# A nanobody against the N-terminal strands of a Rieske protein

The surface this nanobody covers consists mainly of the target's N-terminal strand and a second strand, along with the loops that follow them and a glutamate on a short helix. It mixes hydrophobic side chains, lysines and accessible backbone. The target is a Rieske domain-containing protein from a Cyclobacteriaceae bacterium, and the sequence may represent just one domain. All structures and binding effects here are computed, and none has been measured.

Target: MIVKLFSSKKEAIEEVPKGTTRKLVVKNKGYLLIHSNQGFSVSDELCPHQHESLSKGNLNGFNEIICPLHEYRFNLKTGVESANKCSHLTLYQIAVKSDGLYIEI

Starting nanobody: QVKLEESGGGLVQAGRSLRLSCAASEHTFSKYSMGWFRQAPGKERESVAVISFDGGSTSYADSVKGRFTISRDNAKKTLYLQMNSLKPEDTAVYYCAAMDRFDLDPQSWGQGTQVTVSS

Co-folded model of the target and the binder:
Amino acid sequence: MIVKLFSSKKEAIEEVPKGTTRKLVVKNKGYLLIHSNQGFSVSDELCPHQHESLSKGNLNGFNEIICPLHEYRFNLKTGVESANKCSHLTLYQIAVKSDGLYIEI
Amino acid sequence: QVKLEESGGGLVQAGRSLRLSCAASEHTFSKYSMGWFRQAPGKERESVAVISFDGGSTSYADSVKGRFTISRDNAKKTLYLQMNSLKPEDTAVYYCAAMDRFDLDPQSWGQGTQVTVSS
Repeated sequence: MIVKLFSSKKEAIEEVPKGTTRKLVVKNKGYLLIHSNQGFSVSDELCPHQHESLSKGNLNGFNEIICPLHEYRFNLKTGVESANKCSHLTLYQIAVKSDGLYIEI
Repeated sequence: QVKLEESGGGLVQAGRSLRLSCAASEHTFSKYSMGWFRQAPGKERESVAVISFDGGSTSYADSVKGRFTISRDNAKKTLYLQMNSLKPEDTAVYYCAAMDRFDLDPQSWGQGTQVTVSS
């Protein structure tokens, strides 16, 4: 399923500044749009360990989102948890174009 | 909450066309993704077509692809459904729905308009 979130890349950056996240809900499932130092990523909203929301998780300089409950770190390129101690975070396809931001979920 | 009102339903022969309209009262209509849903007797409400907040992306149920066209006019705050080559299986109550572009579960519904397709 392809979803268009913004009408331009400029709008996407204005609404989701670097270092921030935005929740998405589709068919009663939560997703997270993440603007890290390396650009935009989309993941499941919930941490795979104990389902804590990543919406309040910190972003670090290693392109990782950090679960606020147990501080598991997930790579935003691969979804892999840094110590391999829990399931990886599901990442989704994203396209940032001049005419908008599109996600495939 | 967006107030939505459908119109254009009625009784029509198979193979003919109808155009549904949905008027919205909200100034910020252009901030919402919009959809048409339908519910046949004894069935669950199903998505028919969805259009993005700016009209730049559309999607359709497989059963209506190539026959139905969703469109919107943000200046008139109106959503449309052009229904061509109607079949008896298209008989349902058709609902207009509004969705926040970050929450595609509908938050606002119209009252519905009946479409009945006779053979």

Numbering runs sequentially along each chain and follows no antibody scheme. Each trial makes its swaps on the incumbent, the best design so far, and is compared with it.

## CDR2 and CDR3 along the two strands

The first trial is S57G/D103N. The binder's Ser57, in CDR2, rests against the target's Lys4, while Asp103, in CDR3, lies on the target's Val25. The pair is predicted to improve binding and becomes the incumbent. Gly57 only grazes Lys4, and Asn103 keeps the Val25 contact. Glycine may ease the CDR2 turn, or a neutral amide may suit a hydrophobic neighbour better than a carboxylate does, but the credit cannot be divided.

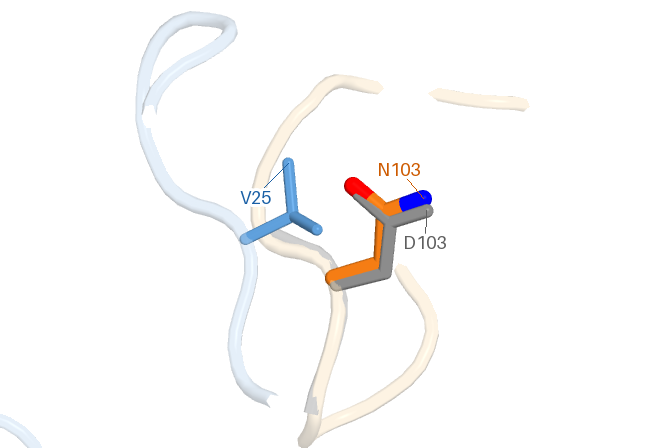
D103N beside the target's Val25, with the old side chain gray, the new one orange and target residues blue. These views use one predicted model apiece and draw its polar contacts as dashes; the text goes by what most predictions agree on, which may be fewer bonds.

G56L/S59A changes two peripheral CDR2 residues: Gly56 brushes the target's Lys4 and Tyr102, and Ser59 brushes its Met1 and Ile2. Predicted affinity falls sharply, and the nanobody has no reliable placement. Such light contacts hardly explain this, though the turn may need glycine's backbone freedom.

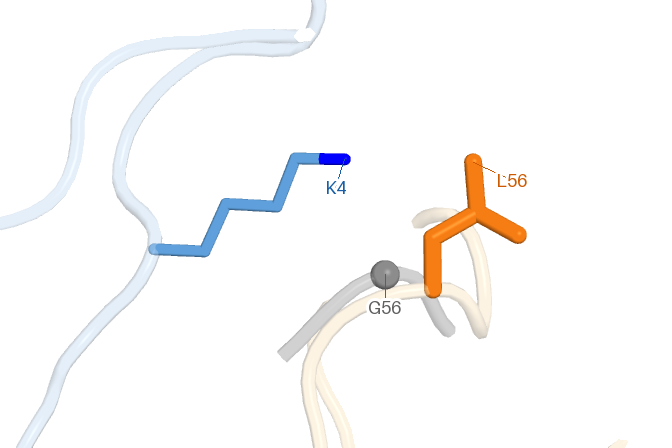
G56L near the target's Lys4.

G57Y/F102L involves both loops. Gly57 is at the fringe of the target's Lys4, while the binder's Phe102 lies against Leu5, Phe6, Arg22 and Leu24 and makes a backbone hydrogen bond with Val25. This design ranks far lower. Tyr57 reaches Ile2 and Lys4, and Leu102 keeps the backbone bond but loses Phe6 and Arg22. The added tyrosine contacts evidently do not make up for what the pair costs.

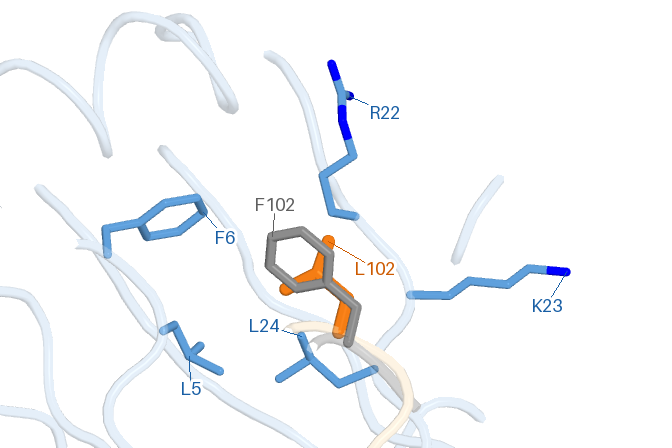
F102L among the target's Leu5, Phe6, Arg22, Lys23 and Leu24.

In D54E/S59Q, both side chains grow. The binder's Asp54 sits against the target's Lys4, forms a salt bridge with it and hydrogen-bonds to Ser7, while Ser59 skims Met1 and Ile2. The modelled interaction gets much weaker. Glu54 retains all of the aspartate's contacts and Gln59 skims only Met1, so the contacts say little about why. A longer, more flexible glutamate could pay more to hold the same geometry.

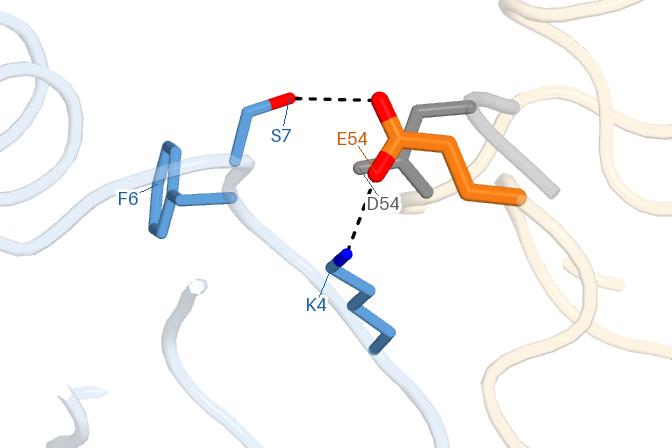
D54E with the target's Lys4, Phe6 and Ser7.

D54Y/G56D replaces the aspartate that engages the target's Lys4 and Ser7, and puts an acid at the glycine bordering Lys4 and Tyr102. It is predicted to impair binding severely, and no dependable complex emerges. An acid two positions along apparently cannot stand in for Asp54, although the bulky tyrosine or the loss of glycine could also be responsible.

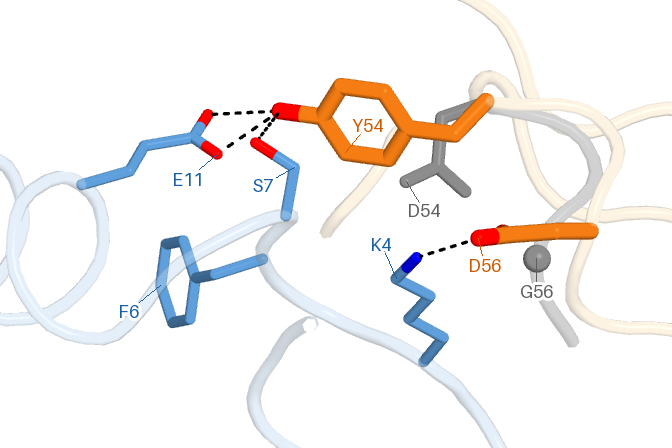
D54Y/G56D near the target's Lys4, Phe6, Ser7 and Glu11.

## Binder positions 102 and 57

F102L now appears alone, removing the ring that touches the target's Leu5, Phe6, Arg22 and Leu24. Predicted affinity falls. Leucine keeps Leu5, Arg22 and the backbone bond to Val25, but misses Phe6 and Leu24. It probably fills this broad patch less well than a flat aromatic ring. The loss is milder than with G57Y/F102L, which suggests that Tyr57 adds a penalty of its own.

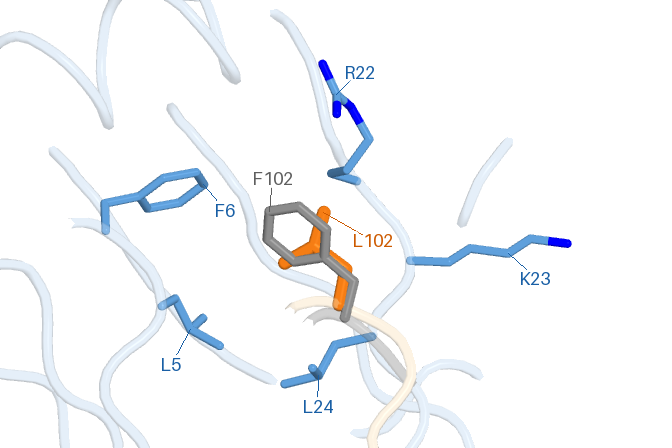
F102L alone, with the target's Leu5, Phe6, Arg22, Lys23 and Leu24.

F102T puts a small, branched, polar residue in place of the same ring between the target's strands. The design ranks much lower, with no trustworthy binding mode. Threonine is likely too short to span the hydrophobic surface.

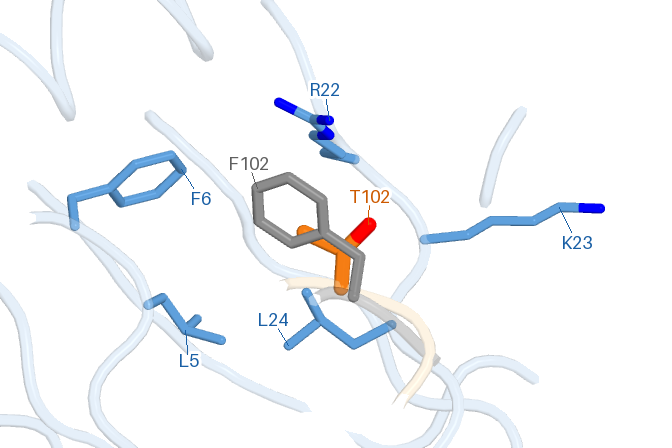
F102T by the target's Leu5, Phe6, Arg22, Lys23 and Leu24.

G57S/Q107T restores the original serine where Gly57 grazes the target's Lys4, and changes Gln107, a CDR3 residue with no lasting target contact. Predicted affinity drops steeply. Ser57 rests on Lys4 again, and Thr107 stays clear of the target, so the contacts offer no explanation. A preference for glycine at 57 would fit both the serine and tyrosine results, but Thr107 could also be disturbing CDR3.

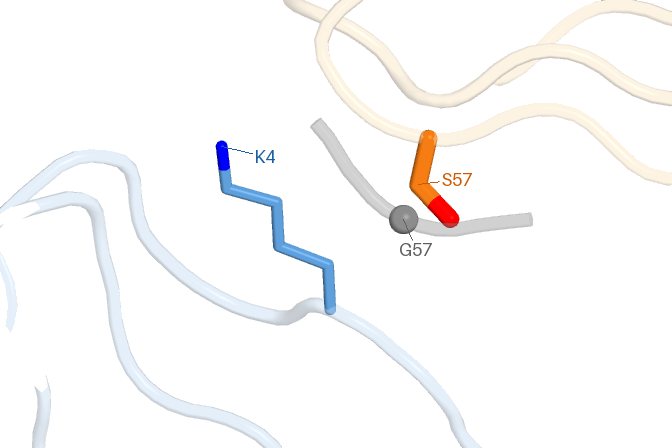
G57S next to the target's Lys4.

F102S trades the ring lying on the target's Leu5, Phe6, Arg22 and Leu24 for a small hydroxyl side chain. The modelled interaction becomes far weaker, and the binder's position is uncertain. Serine could in principle make the same backbone bond to Val25, so the missing nonpolar bulk is the likely cause.

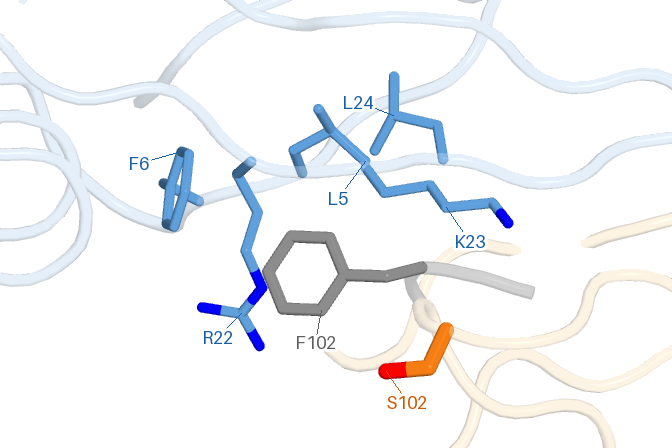
F102S laid onto the earlier design's pose, with the target's Leu5, Phe6, Arg22, Lys23 and Leu24.

## Around the target's Lys4, Ser7 and Lys27

D54E/D105A alters an aspartate in each loop. Asp54 engages the target's Lys4 and Ser7, while Asp105 lies against Lys27 and hydrogen-bonds to the backbone of Lys27 and Asn28. The combination is predicted to impair binding greatly. Glu54 keeps the salt bridge and hydrogen bond but no longer packs against Lys4, and Ala105 makes no stable contact. The pose shifts, and the binder's Leu104 loses the target's Val3. Releasing the anchor at 105 plausibly lets CDR3 slip, though Glu54 may contribute.

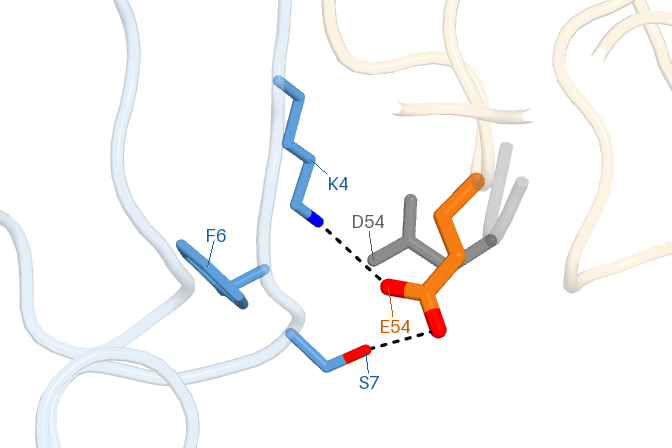
D54E shown against the target's Lys4, Phe6 and Ser7.

D54S changes only the partner of the target's Lys4 and Ser7. It ranks far below the incumbent and yields no convincing complex. Serine can hydrogen-bond but cannot form a salt bridge, which points to the carboxylate as important.

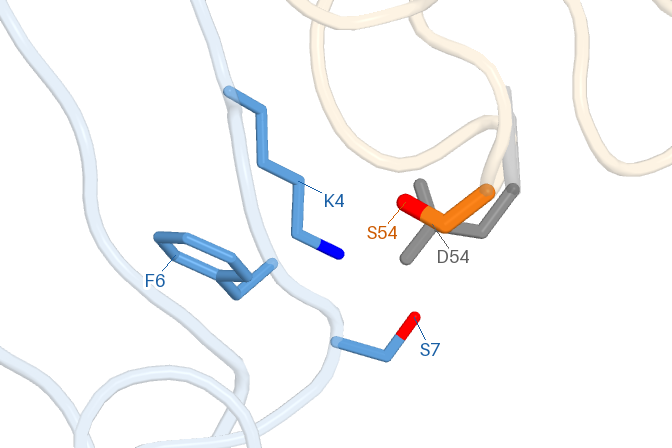
D54S laid onto the earlier design's pose, with the target's Lys4, Phe6 and Ser7.

D105G removes the side chain that meets the target's Lys27 and Asn28. Predicted affinity falls a long way, and the docking becomes unreliable. A carboxylate is well suited to accepting hydrogen bonds from backbone NH groups in a loop. Glycine has no such side chain and may also loosen CDR3.

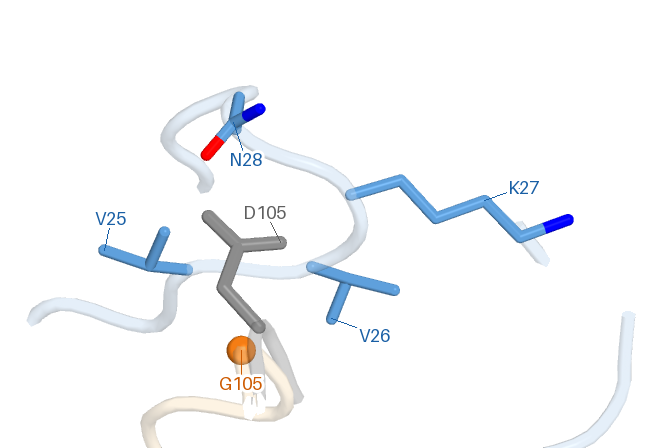
D105G near the target's Val25, Val26, Lys27 and Asn28.

F53Q replaces a CDR2 ring that lies across the target's Leu5, Phe6 and Ser7. Predicted binding is essentially unchanged, and the incumbent stays. Gln53 only brushes Lys4 and Leu5. Elsewhere, the binder's Asp54 gains packing on Ser7 and Arg101 on Phe6, while Phe102 loses Leu5. These adjustments may compensate, so a ring with many contacts is not necessarily essential.

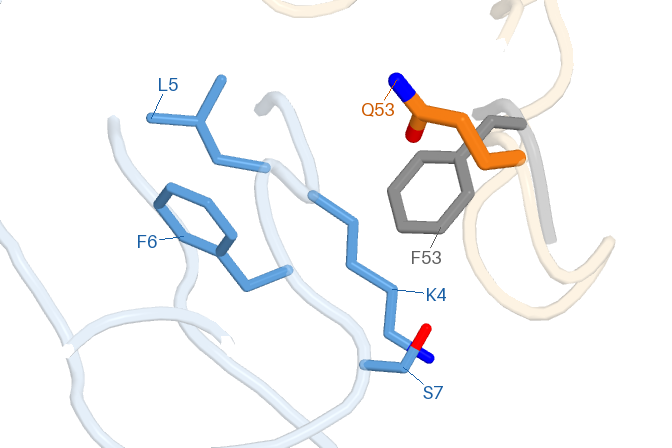
F53Q beside the target's Lys4, Leu5, Phe6 and Ser7.

D54R reverses the charge facing the target's Lys4 and Ser7. The modelled interaction weakens drastically, leaving no well-defined pose. Arginine removes the salt bridge and probably repels the lysine. Taken with the other variants, this suggests that the site wants both negative charge and short reach.

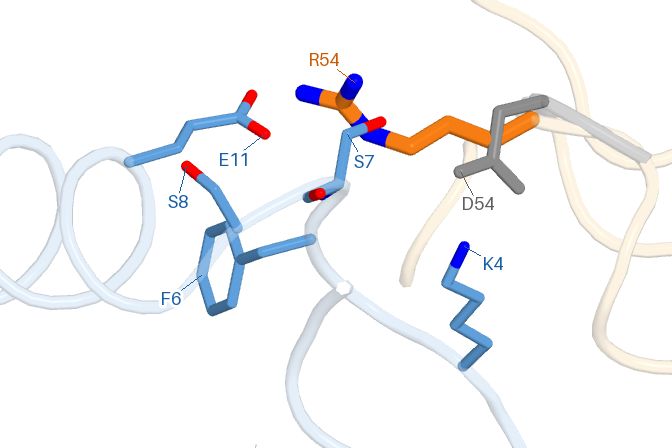
D54R laid onto the earlier design's pose, with the target's Lys4, Phe6, Ser7, Ser8 and Glu11.

## The flanks of CDR2, and CDR1

S59N changes the serine that lightly touches the target's Met1 and Ile2. Predicted affinity rises, and the swap is carried forward. Asn59 hydrogen-bonds to the backbone of Ile2, turning a glancing contact into a specific one. Its amide seems to have the right reach: alanine has no polar side chain, and the longer glutamine makes no such bond, although both came with other swaps.

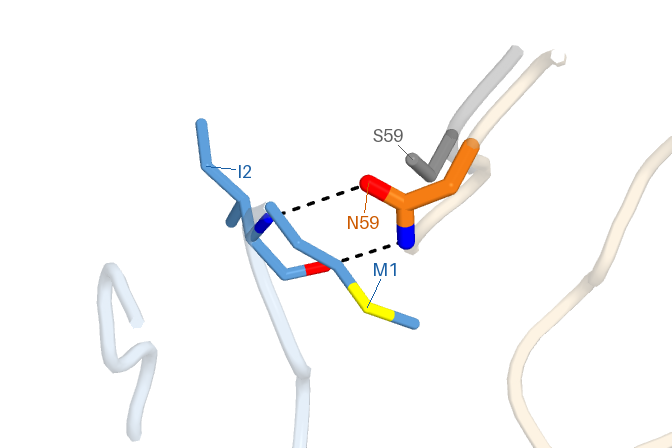
S59N with the target's Met1 and Ile2.

S33T adds a methyl group to a CDR1 residue that has no persistent contact with the target. The design ranks higher and takes over as incumbent. Thr33 has no persistent contact either, so the interface does not explain the gain. It might support the neighbouring loops from within the nanobody.

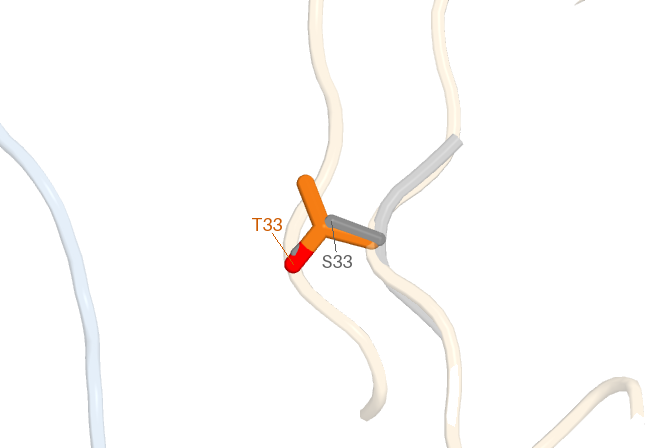
S33T, with no target residue close enough to be drawn.

S52T makes the same chemical change in CDR2, where Ser52 sits against the target's Lys4. It is predicted to impair binding heavily. Thr52 still touches Lys4, so no lost contact at this position accounts for the result. The extra methyl may crowd the lysine or distort the turn that carries Asp54.

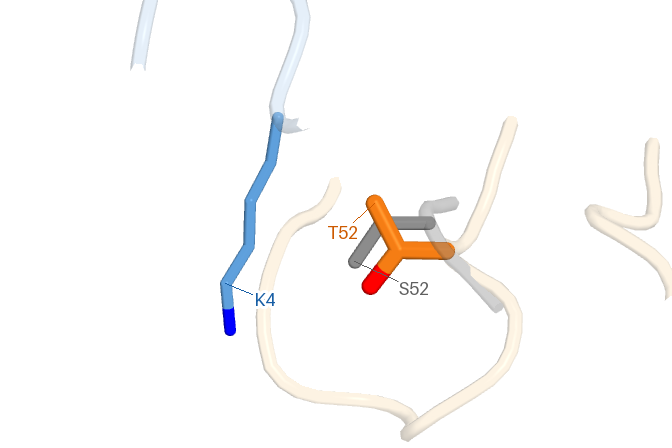
S52T against the target's Lys4.

## CDR3 against the second strand

F102N places an amide where the incumbent's ring touches the target's Leu5, Phe6 and Arg22. Predicted affinity falls markedly. Asn102 keeps Arg22 and the backbone bond to Val25 but loses Leu5 and Phe6, and the binder's Asp54 loses its hydrogen bond to Ser7. As with the other replacements here, poorer hydrophobic coverage is the likely reason.

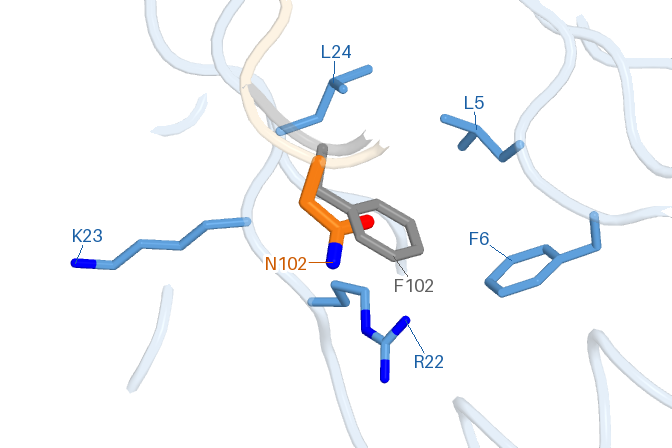
F102N among the target's Leu5, Phe6, Arg22, Lys23 and Leu24.

L104I/D105G changes adjacent residues. Leu104 nestles against the target's Val3 and Val26 and pairs its backbone with Val25, while Asp105 holds the Lys27 and Asn28 backbone. The modelled interaction is much weaker. Ile104 keeps the leucine's contacts and adds a backbone bond to Lys27, but Gly105 has no stable contact, and the bond from Asp54 to the target's Ser7 disappears. D105G alone is already very costly, so isoleucine fails to rescue it but cannot be judged by itself.

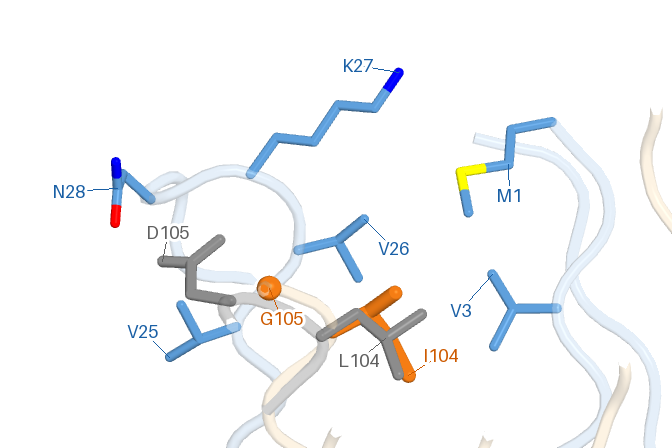
L104I/D105G with the target's Met1, Val3, Val25, Val26, Lys27 and Asn28.

## What this surface asks of a binder

The best design carries S33T/S57G/S59N/D103N. It ranks far higher than the starting nanobody, and its interface is predicted with confidence.

Final nanobody: QVKLEESGGGLVQAGRSLRLSCAASEHTFSKYTMGWFRQAPGKERESVAVISFDGGGTNYADSVKGRFTISRDNAKKTLYLQMNSLKPEDTAVYYCAAMDRFNLDPQSWGQGTQVTVSS

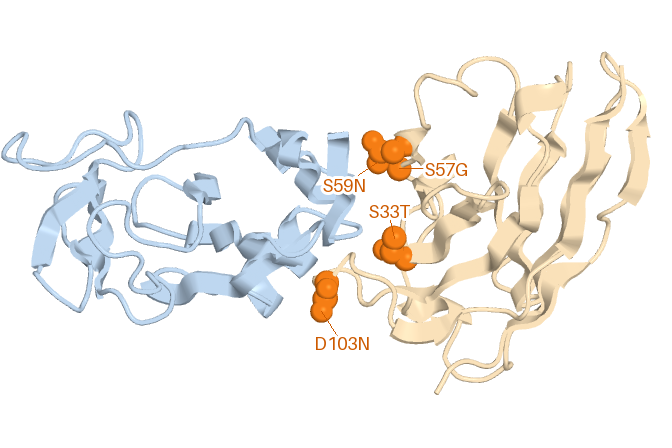
The whole final complex, with the target pale blue, the binder pale orange and side chains that differ from the start as orange spheres.

The predictions favor a CDR3 that pairs its backbone with the target's Val25 through positions 102 and 104. Position 102 wants a large hydrophobic side chain over Leu5, Phe6 and Arg22, with phenylalanine the best of those tried. Leu104 covers Val3 and Val26, and Asp105 anchors the Lys27 and Asn28 backbone. The binder's Arg101 bonds to the Leu5 backbone and forms a salt bridge with Glu11, though it is never varied.

In CDR2, the predictions favor a short acid at 54 for the target's Lys4 and Ser7, a small serine at 52, and asparagine at 59 for the Ile2 backbone. Position 53 tolerates glutamine. Thr33 in CDR1 helps without a steady contact, while Gly57 and Asn103 are supported as a pair.

The swaps to avoid, by these predictions, are those that shrink Phe102 or make it polar, neutralize or reverse Asp54, strip the side chain from Asp105, or add a branch at 52. Lengthening Asp54 and replacing Gly56 or Gly57 also look risky, though that evidence comes only from combined swaps.